Substitutions in a minibinder for a helix-turn-helix protein

The target is a helix-turn-helix type 11 domain-containing protein from the Terrabacteria group.

Target sequence: MDGGEDAQGANDDISKCNNCTLDCTLEELTLLRLLVSEPTMTQKQLAEALGVSERTVKTRTVDLQTRQLLHREGGRRNGRWVVPSVVQDELGVAG

Starting binder, 92 residues: SPDEEVKKIIRALQSGNLQKAFYAIMSLNRNLGRLDKLSVNTMRILIRALTDFIKKVAKASKTKPAKILAKIAAELARELIRYLKKRLKKAQ

Backbone model:
């Protein structure tokens, strides 16, 4: 039994997620890392930075939001991206 | 081998492609334990490659999105350099 991670799931919401980015592609992790640093980037700006289509950015942000690894805060024009702190911690931690 | 895998990452850093370099840096940051397994020689080569990347990326980036990506890439590269230097000090 590989049970070294069982205490990590004690909190079911995103605020206590261990290894919550485990199934993320490198592309999704990269998107999250950008938004940690520049939370007001538009989908157009993200597409240009990453060298992908706006549709690809839309698909990735929708997937991340569905998985509760990303959410949007604020109104239509003043919104910003929020990466939960536990996800930020995973992005900066290896090994 | 870990040394051979890191040689691919070094080639990405030297490629002139900012997106490719950024993904390579993210791959290393995702698994820092991989770096602990590198030979001293490979660690030194990686530090040099990251240092050269930082110097070049600031100059080559012209658009606002590219400057943002370059800024973050440089930050991550500096973190990797600090980690590698710490490991080298322990190995010596």
């Amino acid at each position: 039994m590989d049970g070294g991670e069982d205490a990590q799931g004690a909190n079911d919401d995103i605020s206590k997620c261990n290894n919550c980015t485990l199934d993320c592609t490198l592309e999704e992790l990269t998107l999250l890392r950008l938004l940690v640093s520049e939370p007001t980037m538009t989908q157009k700006q993200l597409a240009e930075a990453l060298g992908v289509s706006e549709r690809t950015v839309k698909t990735r942000t929708v997937d991340l939001q569905t998985r509760q690894l990303l959410h949007r805060e604020g109104g239509r024009r003043n919104g910003r991206w929020v990466v939960p702190s536990v996800v930020q911690d995973e992005l900066g931690v290896a090994g | 081998s870990p040394d051979e895998e890191v040689k691919k990452i070094i080639r990405a850093l030297q490629s002139g492609n900012l997106q490719k370099a950024f993904y390579a840096i993210m791959s290393l940051n995702r698994n820092l334990g991989r770096l602990d397994k590198l030979s001293v020689n490979t660690m030194r080569i990686l530090i040099r490659a990251l240092t050269d990347f930082i110097k070049k990326v600031a100059k080559a980036s012209k658009t606002k999105p590219a400057k943002i990506l370059a800024k973050i890439a440089a930050e991550l590269a500096r973190e990797l350099i600090r980690y590698l230097k710490k490991r080298l000090k322990k190995a010596q």

All structures and binding effects here are computed, and experiments would be needed to confirm them.

1. The starting design is the first baseline. Its M26, in helix 2, packs against the target's L29 and R33. Does M26D bring about stronger binding than the baseline's? Prediction: no, binding weakens greatly. The mutant has no reliable bound position. A short, charged aspartate is probably a poor replacement for a long, hydrophobic side chain beside a leucine.

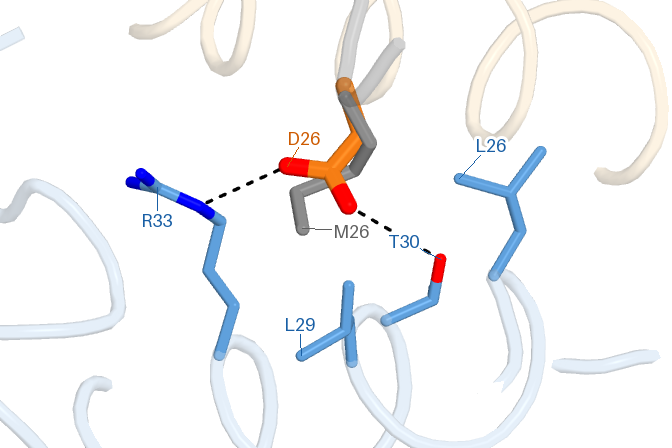
M26D beside target L26, L29, T30 and R33, with the old side chain gray, the new one orange and target residues blue. Dashes in these pictures mark polar contacts in a single prediction; the text follows the consensus of the predictions, so the two can differ.

2. The binder's Q19, also in helix 2, hydrogen-bonds to the backbone of target A49 and rests against target L50. True or false: relative to the baseline, Q19N would favor binding. Prediction: false; it would strongly disfavor binding. No trustworthy complex emerges. Asparagine keeps the amide but is one carbon shorter, so reach may matter here.

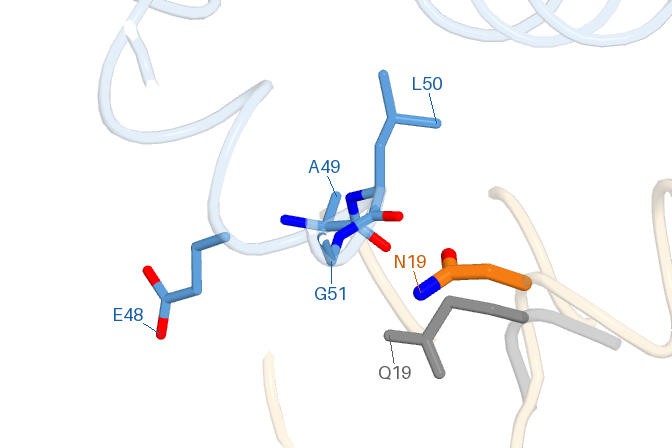
Q19N with target E48, A49, L50 and G51.

3. At the binder's helix 5, P65 sits against target Q45, E48 and A49. How does the P65L mutant bind compared with the baseline? Prediction: far more weakly. Its placement is uncertain. Proline's compact ring may fit this spot and shape the local backbone in ways that leucine cannot.

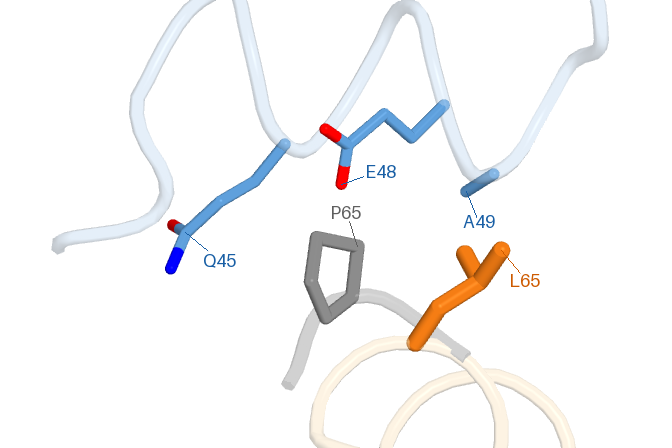
P65L with target Q45, E48 and A49.

4. The next mutant combines Q19E, L28R and L32A. Binder Q19 bonds to the target's A49 backbone, while L28 (helix 2) and L32 (helix 3) make no steady target contact. Does the combination favor binding or disfavor it? Prediction: it disfavors it heavily. No dependable binding arrangement is found. Glutamate cannot donate a hydrogen bond as glutamine does, and losing two leucines might unsettle the binder's fold, but these effects cannot be separated.

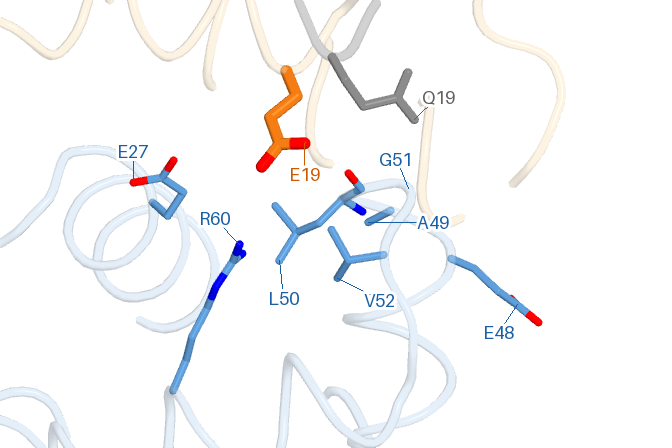
Q19E with target E27, E48 through V52, and R60.

5. Binder S27, in helix 2, grazes target L26, and binder L76, in helix 5, leans on target R33. Would a mutant with S27V and L76W be preferred over the baseline for engaging the target? Prediction: no, the baseline binds much better. The mutant cannot be placed with confidence. Tryptophan may crowd R33, or the branched valine may suit the helix poorly.

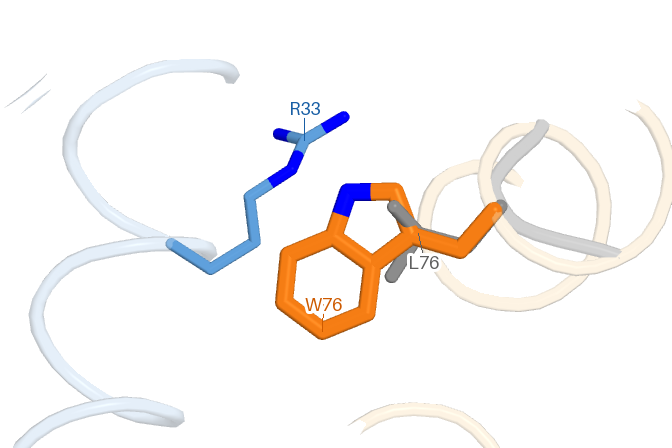
L76W beside target R33, with the mutant laid onto the earlier design's pose.

6. The binder's R30, in helix 2, hydrogen-bonds to the backbone of target C24 and packs against target L29. Does R30K leave binding better or worse than the baseline's? Prediction: neither; it looks about equal. Lysine keeps both contacts, probably because it too has a long carbon stem and a positive tip. The baseline retains R30.

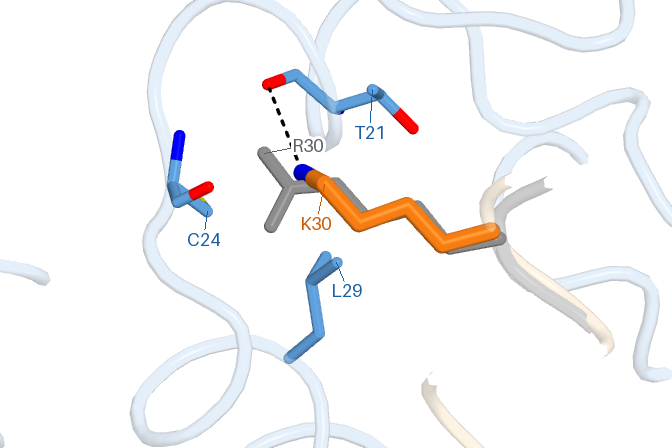
R30K with target T21, C24 and L29, the old binder laid onto the new pose.

7. In helix 5, binder I72 touches target R33, L34 and S37. Does I72V bring about stronger binding than the baseline's? Prediction: yes, stronger binding results. Valine keeps R33 and L34 and gives up S37, while binder F22 gains a contact with L34. Removing one carbon may let the surfaces settle closer together. I72V enters the baseline.

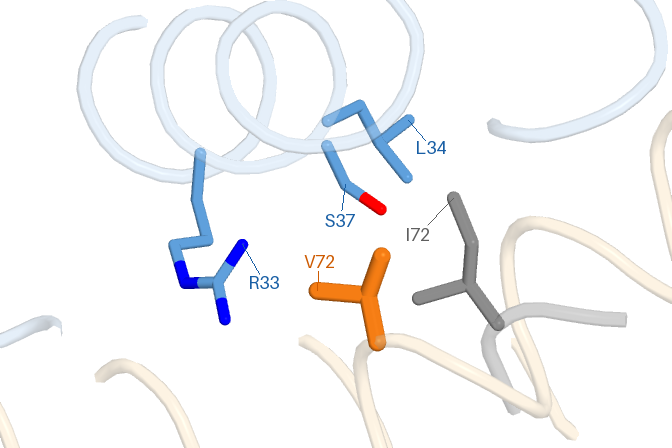
I72V with target R33, L34 and S37.

8. Binder Q19 bonds to the target's A49 backbone, F22 in helix 2 packs against target T30 and L34, and E75 in helix 5 forms a salt bridge with target R33. True or false: Q19S, F22W and E75Q together would favor binding. Prediction: false; they would disfavor it greatly. S19 touches only L50, and Q75 makes no lasting contact. W22 bonds to the T30 backbone and touches T30 and R33 but not L34, and binder V72 loses R33. The two lost polar links plausibly contribute, though no substitution is isolated.

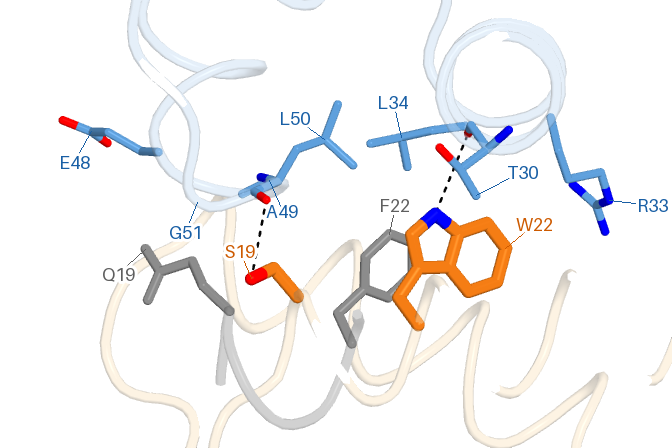
F22W and Q19S with target T30, R33, L34 and E48 through G51.

9. Binder Y23, in helix 2, lies against target L26, E27 and T30, whereas E79, in helix 5, has no regular partner on the target. How does a mutant with Y23Q and E79S bind compared with the baseline? Prediction: much more weakly. Its bound position is unresolved. Loss of tyrosine's broad packing surface is the likelier cause, since only that substitution removes a contacting side chain.

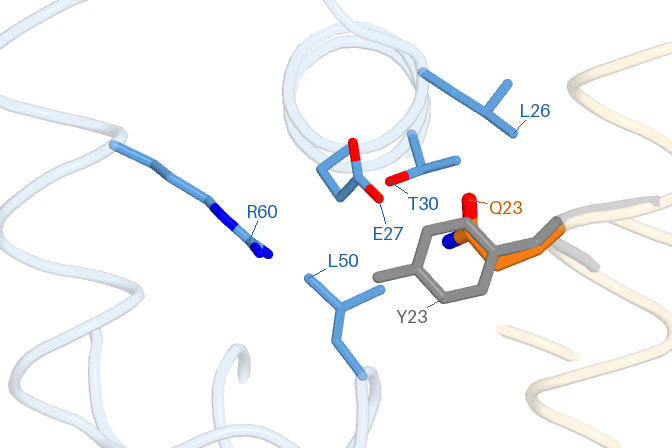
Y23Q with target L26, E27, T30, L50 and R60, the mutant laid onto the earlier design's pose.

10. Binder Q19 holds the target's A49 backbone. In helix 5, K64 brushes target Q45, and V72 packs against target R33 and L34. Do Q19A, K64R and V72P together favor binding or disfavor it? Prediction: they disfavor it sharply. No convincing complex is modelled. Alanine has no hydrogen-bonding side chain, and proline within a helix tends to kink it, so either could be responsible.

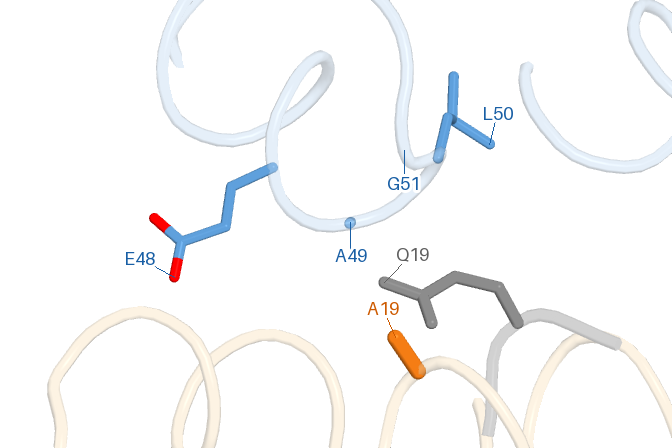
Q19A with target E48, A49, L50 and G51.

11. Besides its bond to target A49, binder Q19 touches target L50 and G51. Binder K90, in helix 5, has no steady target contact. Would a mutant with Q19L and K90I be preferred over the baseline? Prediction: no, the baseline binds better. L19 keeps only the L50 contact, and I90 gains none. Together with the other mutants at 19, this suggests that the site wants both glutamine's length and its hydrogen-bond donor.

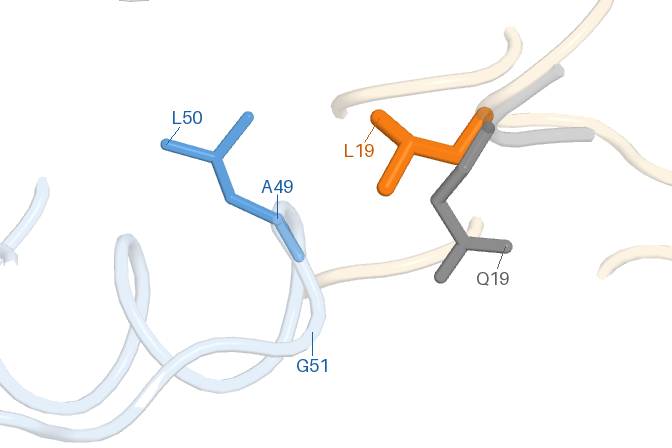
Q19L with target A49, L50 and G51, the old binder laid onto the new pose.

12. E79S is now made alone, at a helix 5 position with no consistent target contact. Does it leave binding better or worse than the baseline's? Prediction: neither; binding looks about equal. S79 also lacks a partner, although binder N29 gains a hydrogen bond to the backbone of target L91. This points to Y23Q as the main liability in mutant 9. E79S is not carried forward.

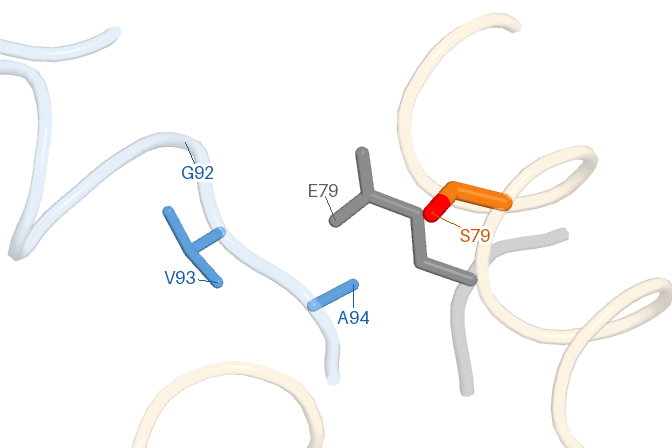
E79S with target G92, V93 and A94.

13. Binder E4, in helix 1, makes no steady target contact, and S27 in the current baseline packs against target L26. Do E4R and S27F bring about stronger binding? Prediction: yes, binding strengthens. R4 finds no partner, F27 only skims L26, and binder R30 moves its hydrogen bond from the backbone of target C24 to that of target E90. The contacts do not readily explain the gain, though the charge reversal could help against this acidic target. Both substitutions join the baseline.

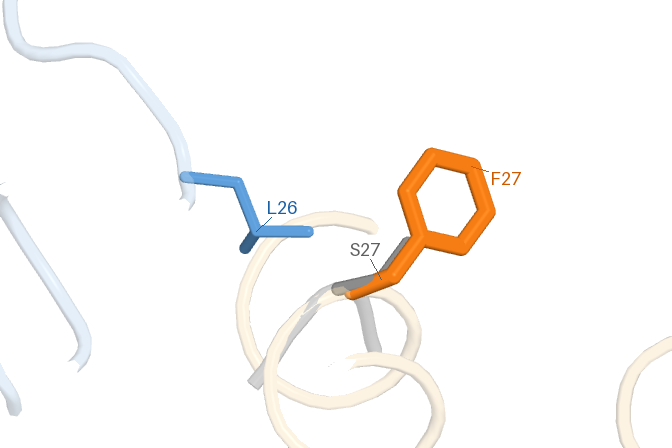
S27F beside target L26.

14. Binder Y23 now rests on target E27 and T30. True or false: relative to the baseline, Y23R would favor binding. Prediction: false; it would disfavor binding. The binder shifts, and R23 forms a salt bridge with E27 and touches target L26 while losing T30. In this setting, the charge pair apparently does not make up for the ring's packing.

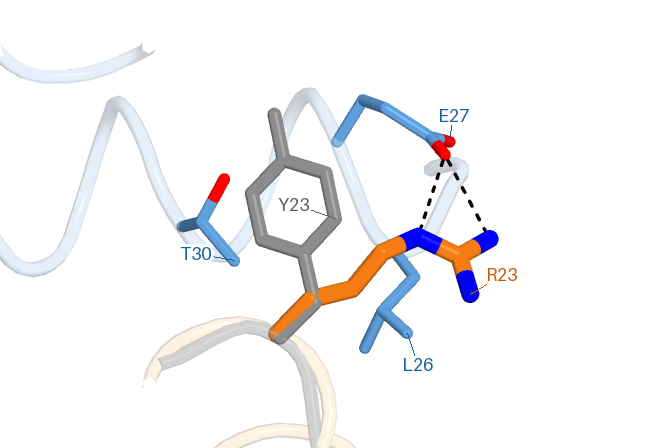
Y23R with target L26, E27 and T30, the old binder laid onto the new pose.

15. This mutant combines F22Y, Y23R and R30M in helix 2. In the baseline, F22 touches target T30 and L34, Y23 touches target E27 and T30, and R30 packs against target L29 and bonds to the target's E90 backbone. How does the mutant bind in comparison? Prediction: more tightly. The binder repositions, and Y22 keeps the old contacts while adding a hydrogen bond to the T30 backbone and packing against target L50. R23 again pairs with E27, and M30 lies against target L29 and L91. Binder Q19 gains a bond to the target's E48 backbone, and binder M26 and F27 both pack against target L26. Since Y23R alone is predicted to hurt, the gain depends on F22Y, R30M or both, perhaps through better packing. All three enter the baseline.

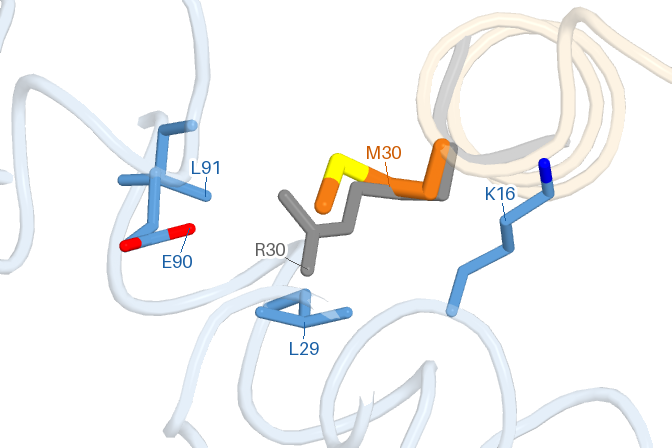
R30M with target K16, L29, E90 and L91, the old binder laid onto the new pose.

16. Binder L32, in helix 3, has no persistent contact with the target. Does L32F favor binding or disfavor it? Prediction: neither, it seems. The binder shifts and F32 just reaches target N19, probably too lightly to matter. The baseline keeps L32.

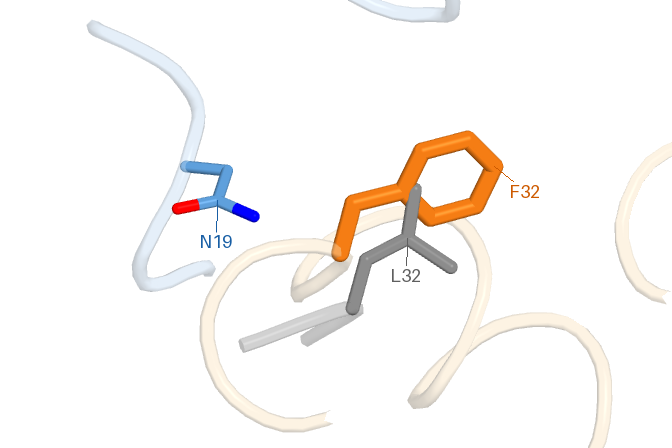
L32F near target N19.

17. S1, in the loop at the binder's N-terminus, has no steady partner on the target. Would the S1A mutant be preferred over the baseline? Prediction: no; neither binds better. Alanine also makes no lasting contact, as fits a position outside the interface. S1 stays.

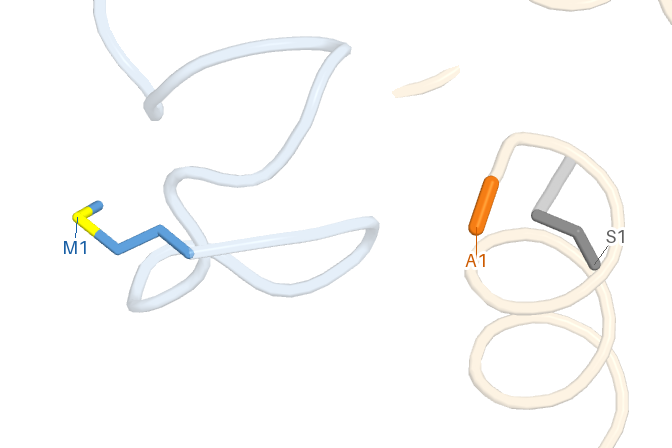
S1A with target M1.

18. Binder R4, in helix 1, makes no regular target contact. Does R4G leave binding better or worse than the baseline's? Prediction: neither; it looks about equal. The binder's position changes, but G4 gains no partner. Arginine itself therefore seems unnecessary, though removing the original glutamate may still have mattered in mutant 13. The baseline keeps R4.

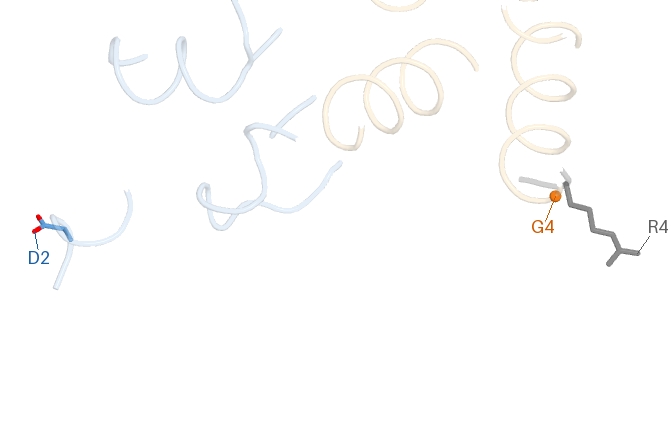
R4G with target D2.

The best design is mutant 15, which carries E4R, F22Y, Y23R, S27F, R30M and I72V. It has a confidently modelled interface and is predicted to bind far better than the starting design.

Final sequence: SPDREVKKIIRALQSGNLQKAYRAIMFLNMNLGRLDKLSVNTMRILIRALTDFIKKVAKASKTKPAKILAKVAAELARELIRYLKKRLKKAQ

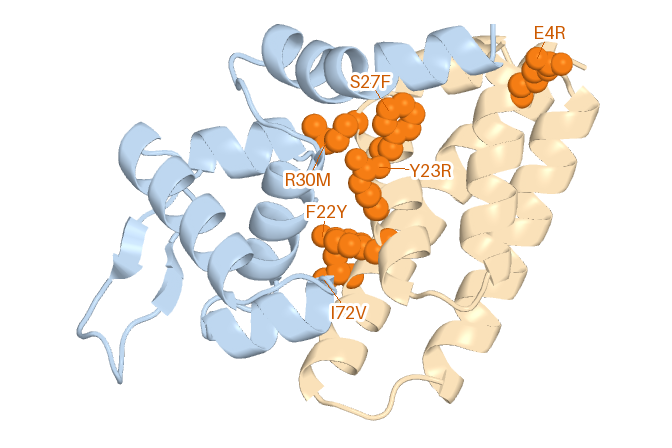
The final complex, with the target pale blue, the binder pale orange and side chains that differ from the start as orange spheres.

The predictions favor an interface carried by the binder's helices 2 and 5. In helix 2, they favor glutamine at 19 to reach the backbone of target E48 and A49, and methionine at 26 against target L26, L29, T30 and R33. They also favor a set of tyrosine at 22, arginine at 23 and methionine at 30. These supply, respectively, a ring with a hydrogen-bonding tip at target T30, a positive charge for target E27, and hydrophobic cover for target L29 and L91. F27 adds packing on target L26.

In helix 5, the predictions favor proline at 65 and a compact valine at 72, beside target R33 and L34. Binder I68 and L69 pack against the target's E38, M41, L34 and A49, while K71 and E75 form salt bridges with target E38 and R33, though none of these four is tested alone.

The predictions argue against replacing binder Q19, placing aspartate at 26 or leucine at 65, and giving up the ring at 23 without accompanying substitutions. Tryptophan at 22 or 76 and proline at 72 are suspect, but appear only in combinations. The single substitutions tried at 1, 4, 32 and 79 leave predicted binding about the same.